Q: The target is an archease domain-containing protein from Veillonella, or possibly one domain of it: MRIEAGGLGEYYLAKANAILKFKGNNLYDYWSKVIHEAATTDETEATLHIRGAGITIDDAYEAIGVLVSSGFRARRAITNDGELLFIVEW

The starting design is an 89-residue minibinder: MPLVDMSIKGARIEGDELRVEAIAKNSVKTLVEIHRQLSGIPGVIMEIQPYKEDPGYLRLVFYSPLKDPYLELFKEKLKLLSGQPVEVQ

Structure prediction before any mutation:
Amino acid sequence: MRIEAGGLGEYYLAKANAILKFKGNNLYDYWSKVIHEAATTDETEATLHIRGAGITIDDAYEAIGVLVSSGFRARRAITNDGELLFIVEW
Amino acid sequence: MPLVDMSIKGARIEGDELRVEAIAKNSVKTLVEIHRQLSGIPGVIMEIQPYKEDPGYLRLVFYSPLKDPYLELFKEKLKLLSGQPVEVQ
């Protein structure tokens, strides 16, 4: 029996997508693609960027809250250049 | 006096970092306010986890470098947010 970290990531992502789609939050489409790509290559984490995406801090934390409630763990970090990042893990 | 619904549950030094565990209201407003208060402090990491006892809350774990003056500012901001001093065990 395979234990698939990618399968768990896709399960949590599907759950979060249902919630965010109901809310009409387009931010999730960008992050959804990043998480999906990581999950399909057997990674257990993904780095989510905000800079350059036209995303407000409020929208970012709304999405992070939904991701965490769906099963992800999240970290907030600031790079040396001052860029806000989230790292989500499954 | 506290800016948000957050309770500090413990603080301890782990290696070269101060680790602070807190429980905070699971809301965008709360998370954004915590973000704003910490945004000028380099090196602070905030882990955001589900709080298994009550989904209306989140378990937050902060890590700060031990270097002043930023360590004292970090503790001051957590006190402002929670209304509780950070007391290292």

Where do they meet?

A: Every structure and outcome here is a computational prediction, not a measurement. The binder's first helix lays V28, L31, V32 and H35 against a target patch formed by helical residues I57, D58, Y61 and E62 and strand residue L84. The binder's third strand pairs with a target strand through backbone hydrogen bonds, from M46 to target R76 and from I48 to target A74. Binder E47 rests against target R75, while binder I48 and P50 meet target V68.

Q: Each trial is compared with the baseline, the best design so far. What does the binder substitution H35F do?

A: The predicted effect is strongly negative. H35 sits against target I57, Y61 and L84 and hydrogen-bonds to Y61 and R76. Phenylalanine keeps an aromatic ring but lacks the nitrogens for those bonds, which may be why the variant has no reliable placement.

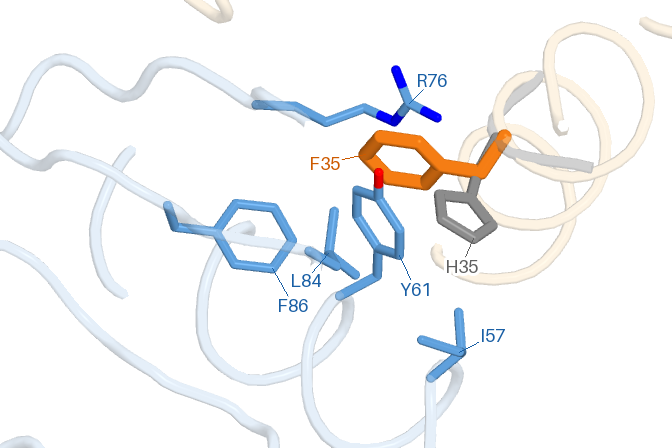
H35F laid onto the baseline pose, with the old side chain gray, the new one orange, and target I57, Y61, R76, L84 and F86 blue. Here and below, any dashes link polar atoms that lie close in one sampled model; the description keeps to bonds found in a majority of the models.

Q: What about L31A, a turn earlier on that helix?

A: The modelled interface deteriorates sharply. Alanine still touches target Y61, as leucine does, but a methyl group probably covers much less of the aromatic ring.

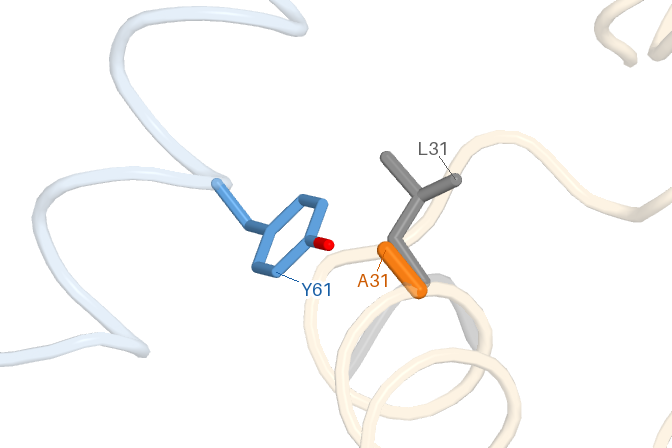
L31A beside target Y61.

Q: And V32I in the helix together with I48N in the strand?

A: The pair has a large negative predicted effect. V32 originally contacts target I57, D58 and Y61, and I48 lies against target V68, but the variant cannot be positioned with confidence. Extra bulk at 32 or a polar amide at a hydrophobic contact could each be responsible.

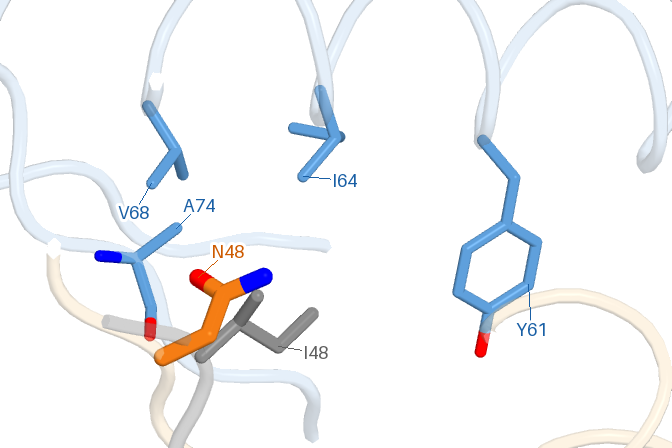
I48N among target Y61, I64, V68 and A74.

Q: How does N26H, in a binder loop, fare?

A: The modelled interface improves, and this becomes the baseline. Asparagine has no consistent contact with the target. Histidine lies against target G65 and hydrogen-bonds to its backbone and to target S69. Glycine leaves a helix surface exposed, so a ring plausibly finds room to settle there.

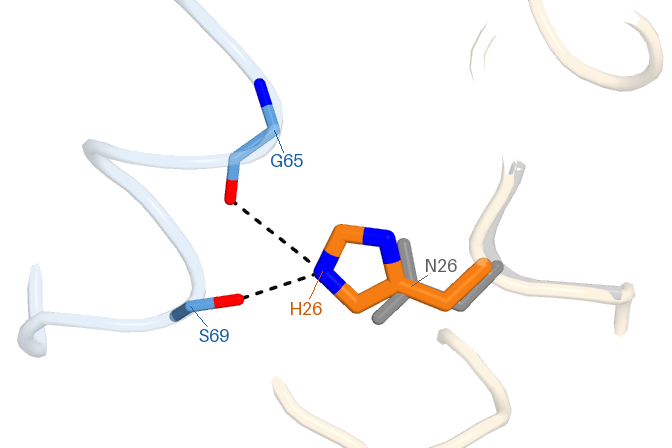
N26H with target G65 and S69.

Q: With H26 in place, what does I48R do?

A: Its predicted effect is strongly negative. Isoleucine offers target V68 a hydrophobic partner, whereas arginine leaves the binding arrangement uncertain. A long, charged side chain is probably hard to accommodate where the binder strand pairs with target A74.

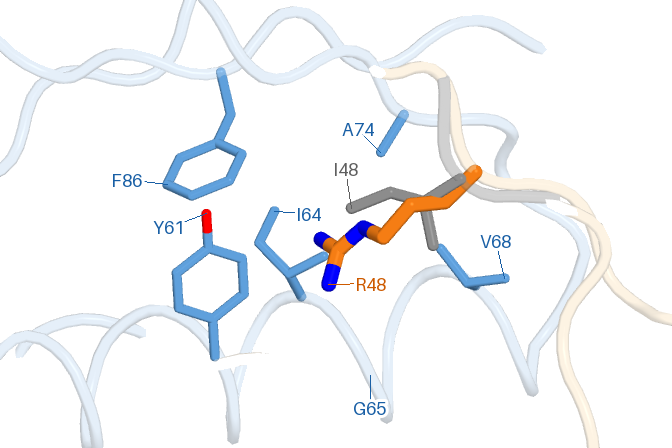
I48R overlaid on the baseline pose near target Y61, I64, V68 and A74.

Q: And its neighbour, E47K?

A: Here the modelled interface deteriorates greatly. E47 lies against target R75, an acid beside a base, and with lysine no dependable complex emerges. Repulsion between two positive side chains is a reasonable explanation.

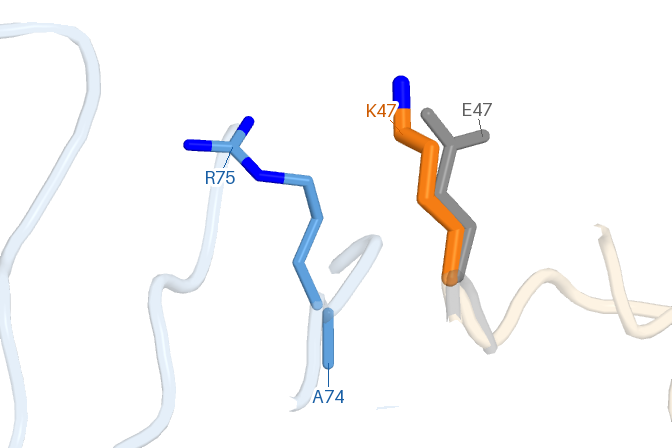
E47K superimposed on the baseline pose beside target A74 and R75.

Q: What happens when V32L and H35Y come together?

A: The predicted effect is large and negative. Both original residues contact target I57 and Y61, and the variant has no trustworthy placement. Two larger side chains may crowd that patch, and tyrosine cannot copy histidine's hydrogen-bond geometry, but this trial does not separate their contributions.

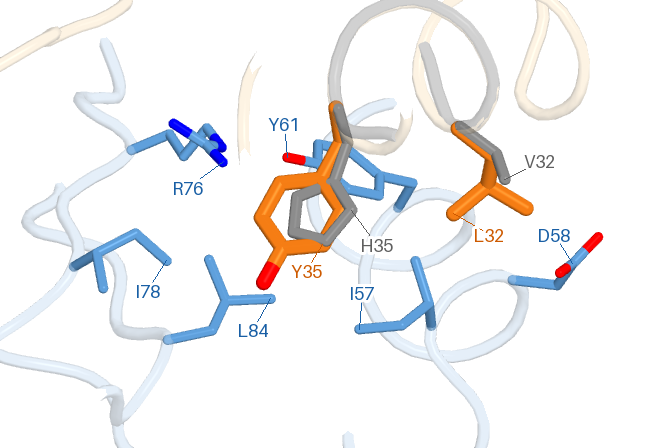
H35Y and V32L laid onto the baseline pose among target I57, D58, Y61, R76, I78 and L84.

Q: How about L38Y combined with I48R?

A: The modelled interface deteriorates severely. Helix residue L38 only grazes target R76, while I48 contacts target V68; with both replaced, the binder's position is unclear. I48R alone already has a large negative predicted effect, so this says little about tyrosine at 38.

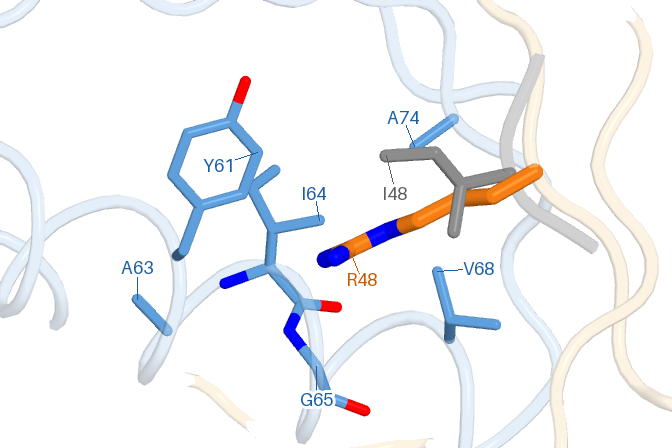
I48R overlaid on the baseline pose with target Y61, A63, I64, G65, V68 and A74.

Q: What does V32Q do by itself?

A: It has a strongly negative predicted effect. Valine fits against target I57, D58 and Y61, while glutamine yields no reliable arrangement. The longer, polar side chain seems poorly suited to this spot, even with an aspartate nearby.

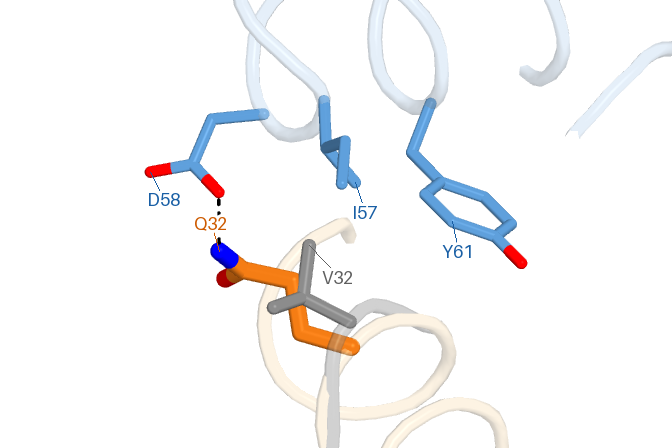
V32Q next to target I57, D58 and Y61.

Q: And L31F?

A: The modelled interface deteriorates markedly. Phenylalanine retains the contact with target Y61, but binder V32 loses target I57 and Y61, and binder H26 loses its hydrogen bond to target S69. The ring may shift the helix. Together with L31A, this suggests that leucine's size and shape both matter.

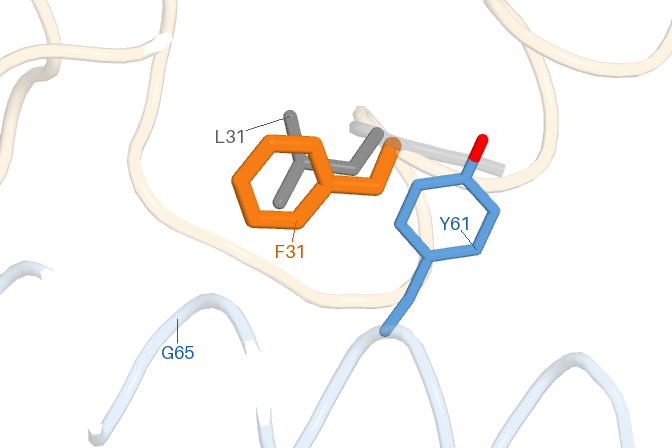
L31F near target Y61 and G65.

Q: What comes of H35T?

A: A large negative predicted effect. Histidine hydrogen-bonds to target Y61 and R76, and with threonine the complex becomes uncertain. Threonine can form hydrogen bonds too, but is probably too short to reach the same partners.

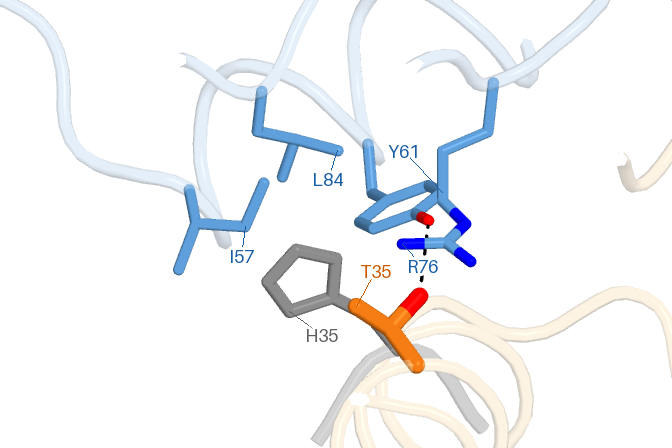
H35T among target I57, Y61, R76 and L84.

Q: How do P50A in the third strand and E87K in a loop fare together?

A: The predicted effect is positive, and both join N26H in the baseline. Proline rests on target V68, which alanine only brushes, and position 87 has no persistent target contact either way. The contacts therefore do not explain the gain. Removing proline might relax the strand, or the charge reversal might act indirectly, but neither substitution can be credited alone.

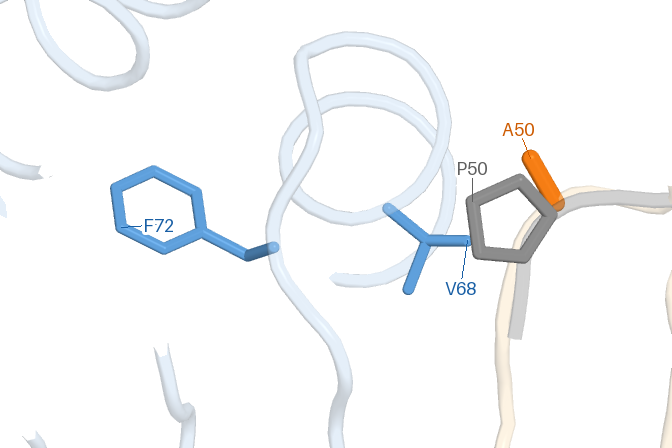
P50A beside target V68 and F72.

Q: From that baseline, what about Q49E with G56K?

A: The modelled interface holds about level, so neither is kept. Strand position 49 contacts target R73 as either glutamine or glutamate, and loop position 56 makes no stable target contact. Binder H26 gains some packing against target S69, but that and the seemingly suitable charge beside R73 bring no net benefit.

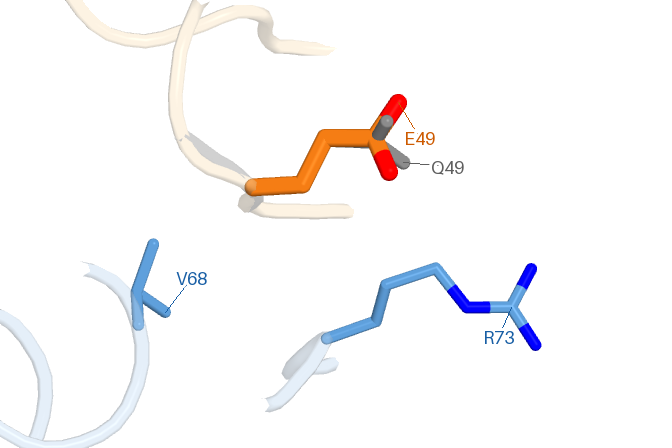
Q49E with target V68 and R73.

Q: What does S64M do in the fourth strand?

A: Its predicted effect is neutral, and the baseline stays. Neither serine nor methionine engages the target consistently, so the added hydrophobic surface appears to have no partner there.

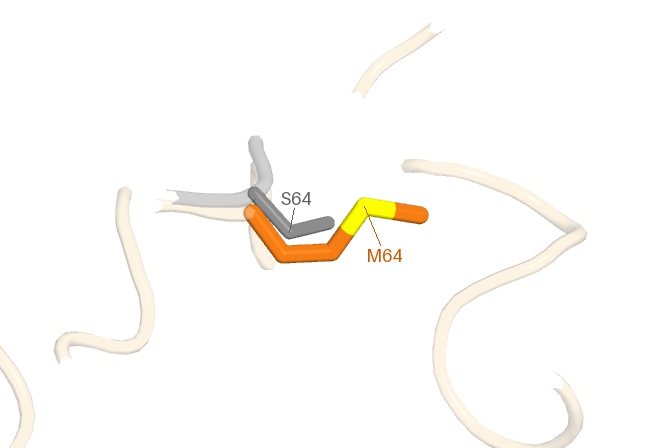
S64M, with no target residue close enough to draw.

Q: And S39R, in the first helix?

A: The modelled interface fares about the same, and S39 is retained. Both side chains only skim target R76. This position is probably peripheral enough for arginine to point away from the like charge.

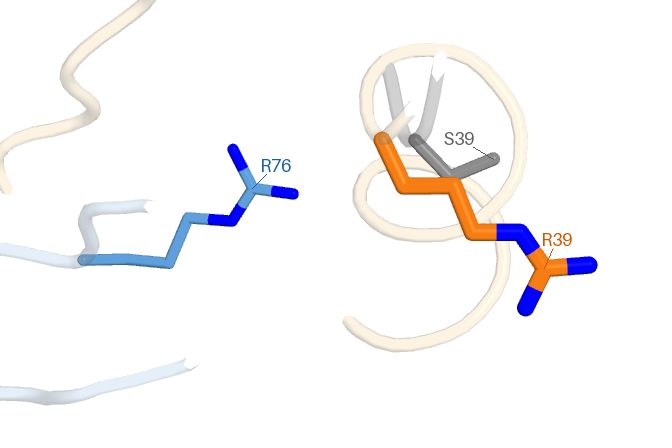
S39R near target R76.

Q: What follows from V28I together with I48Q?

A: The predicted effect is strongly negative. In the baseline, V28 contacts target D58 and E62, and I48 meets target V68; the variant cannot be placed reliably. Another polar replacement at 48 fits the earlier pattern, although the larger residue at 28 may contribute.

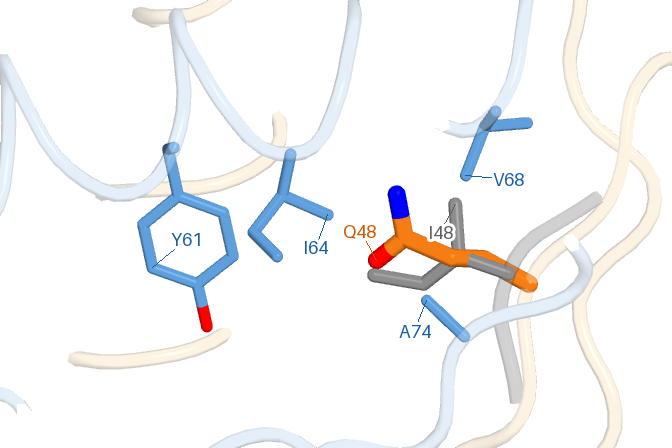
I48Q among target Y61, I64, V68 and A74.

Q: How about H35M with A50I?

A: The modelled interface deteriorates greatly. H35 is closely engaged with the target, while A50 only brushes target V68, and replacing both leaves no convincing complex. Methionine cannot reproduce histidine's hydrogen bonding, a plausible cause, but the role of isoleucine is unresolved.

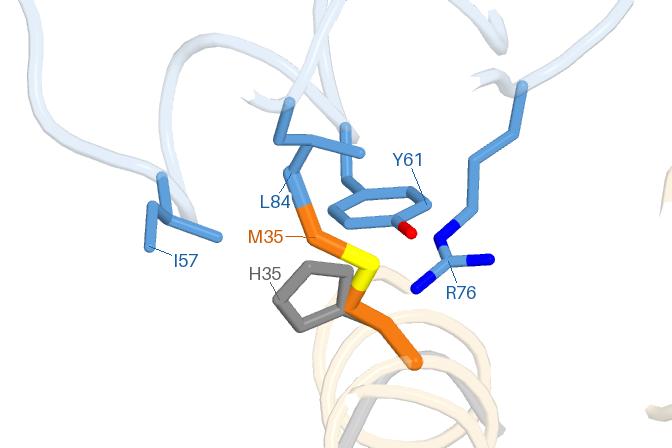
H35M with target I57, Y61, R76 and L84.

Q: What does H26L do?

A: The predicted effect is roughly neutral, so histidine stays. Leucine keeps the contact with target G65 and gives up the hydrogen bond to target S69. This suggests that covering the surface at G65 matters more than that bond.

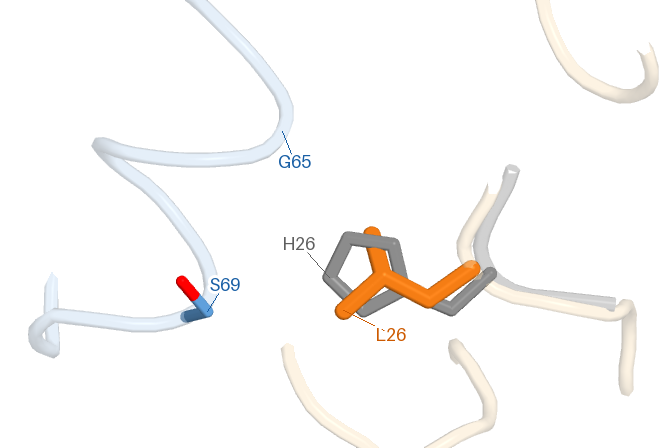
H26L beside target G65 and S69.

Q: And H35V?

A: The modelled interface deteriorates sharply. Histidine's contacts with target I57, Y61, R76 and L84 give way to an uncertain placement. Valine is short and nonpolar, so it probably supplies neither the reach nor the hydrogen bonds this site favors.

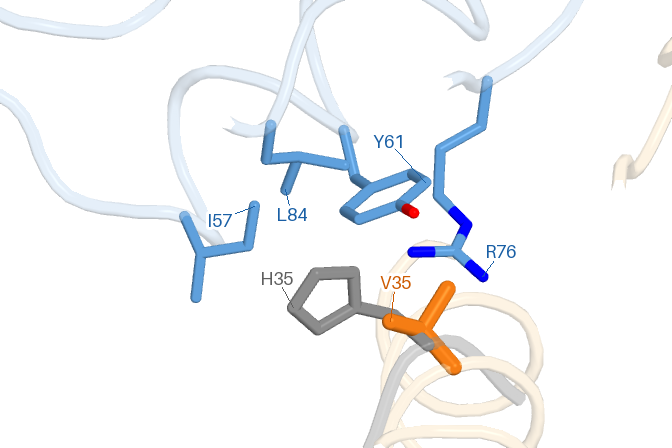
H35V surrounded by target I57, Y61, R76 and L84.

Q: Which design is best overall?

A: The one carrying N26H, P50A and E87K. Its modelled interface improves greatly on the start and is predicted with confidence. Its sequence is: MPLVDMSIKGARIEGDELRVEAIAKHSVKTLVEIHRQLSGIPGVIMEIQAYKEDPGYLRLVFYSPLKDPYLELFKEKLKLLSGQPVKVQ

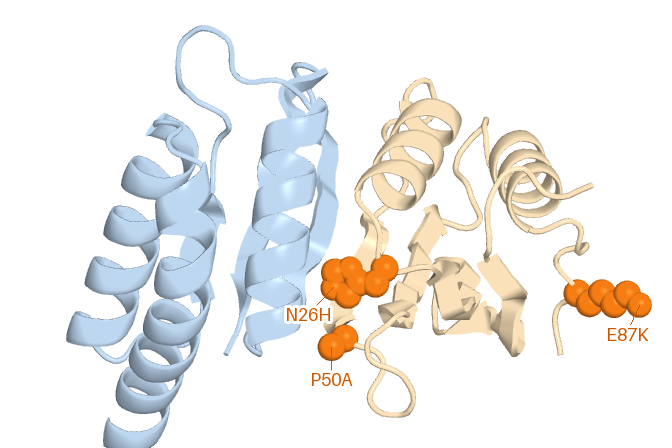
The final complex, with the target pale blue, the binder pale orange and the side chains that differ from the start as orange spheres.

Q: What does this target want from a binder?

A: The predictions favor a closely fitted helix over target Y61, alongside a strand whose M46 and I48 pair with the backbone of target R76 and A74. On the binder helix, they favor histidine at 35, which combines packing with hydrogen bonds, leucine at 31, and a compact, nonpolar valine at 32. V28 also makes contact, though its requirements are not isolated.

On the binder strand, they favor hydrophobic isoleucine at 48 against target V68 and acidic glutamate at 47 beside target R75. Binder I45 adds contacts with target R75 and A77, and binder Q49 with target R73. At loop position 26, either histidine or leucine can cover target G65. Binder A50 and K87 are supported only as a pair, while positions 39 and 64 tolerate the substitutions tried.

The predictions argue against replacing H35, shrinking or enlarging L31, putting a long polar residue at 32, or placing a positive charge at 47 or 48. Polar amides at 48 also look unfavorable, though they appear only alongside other substitutions.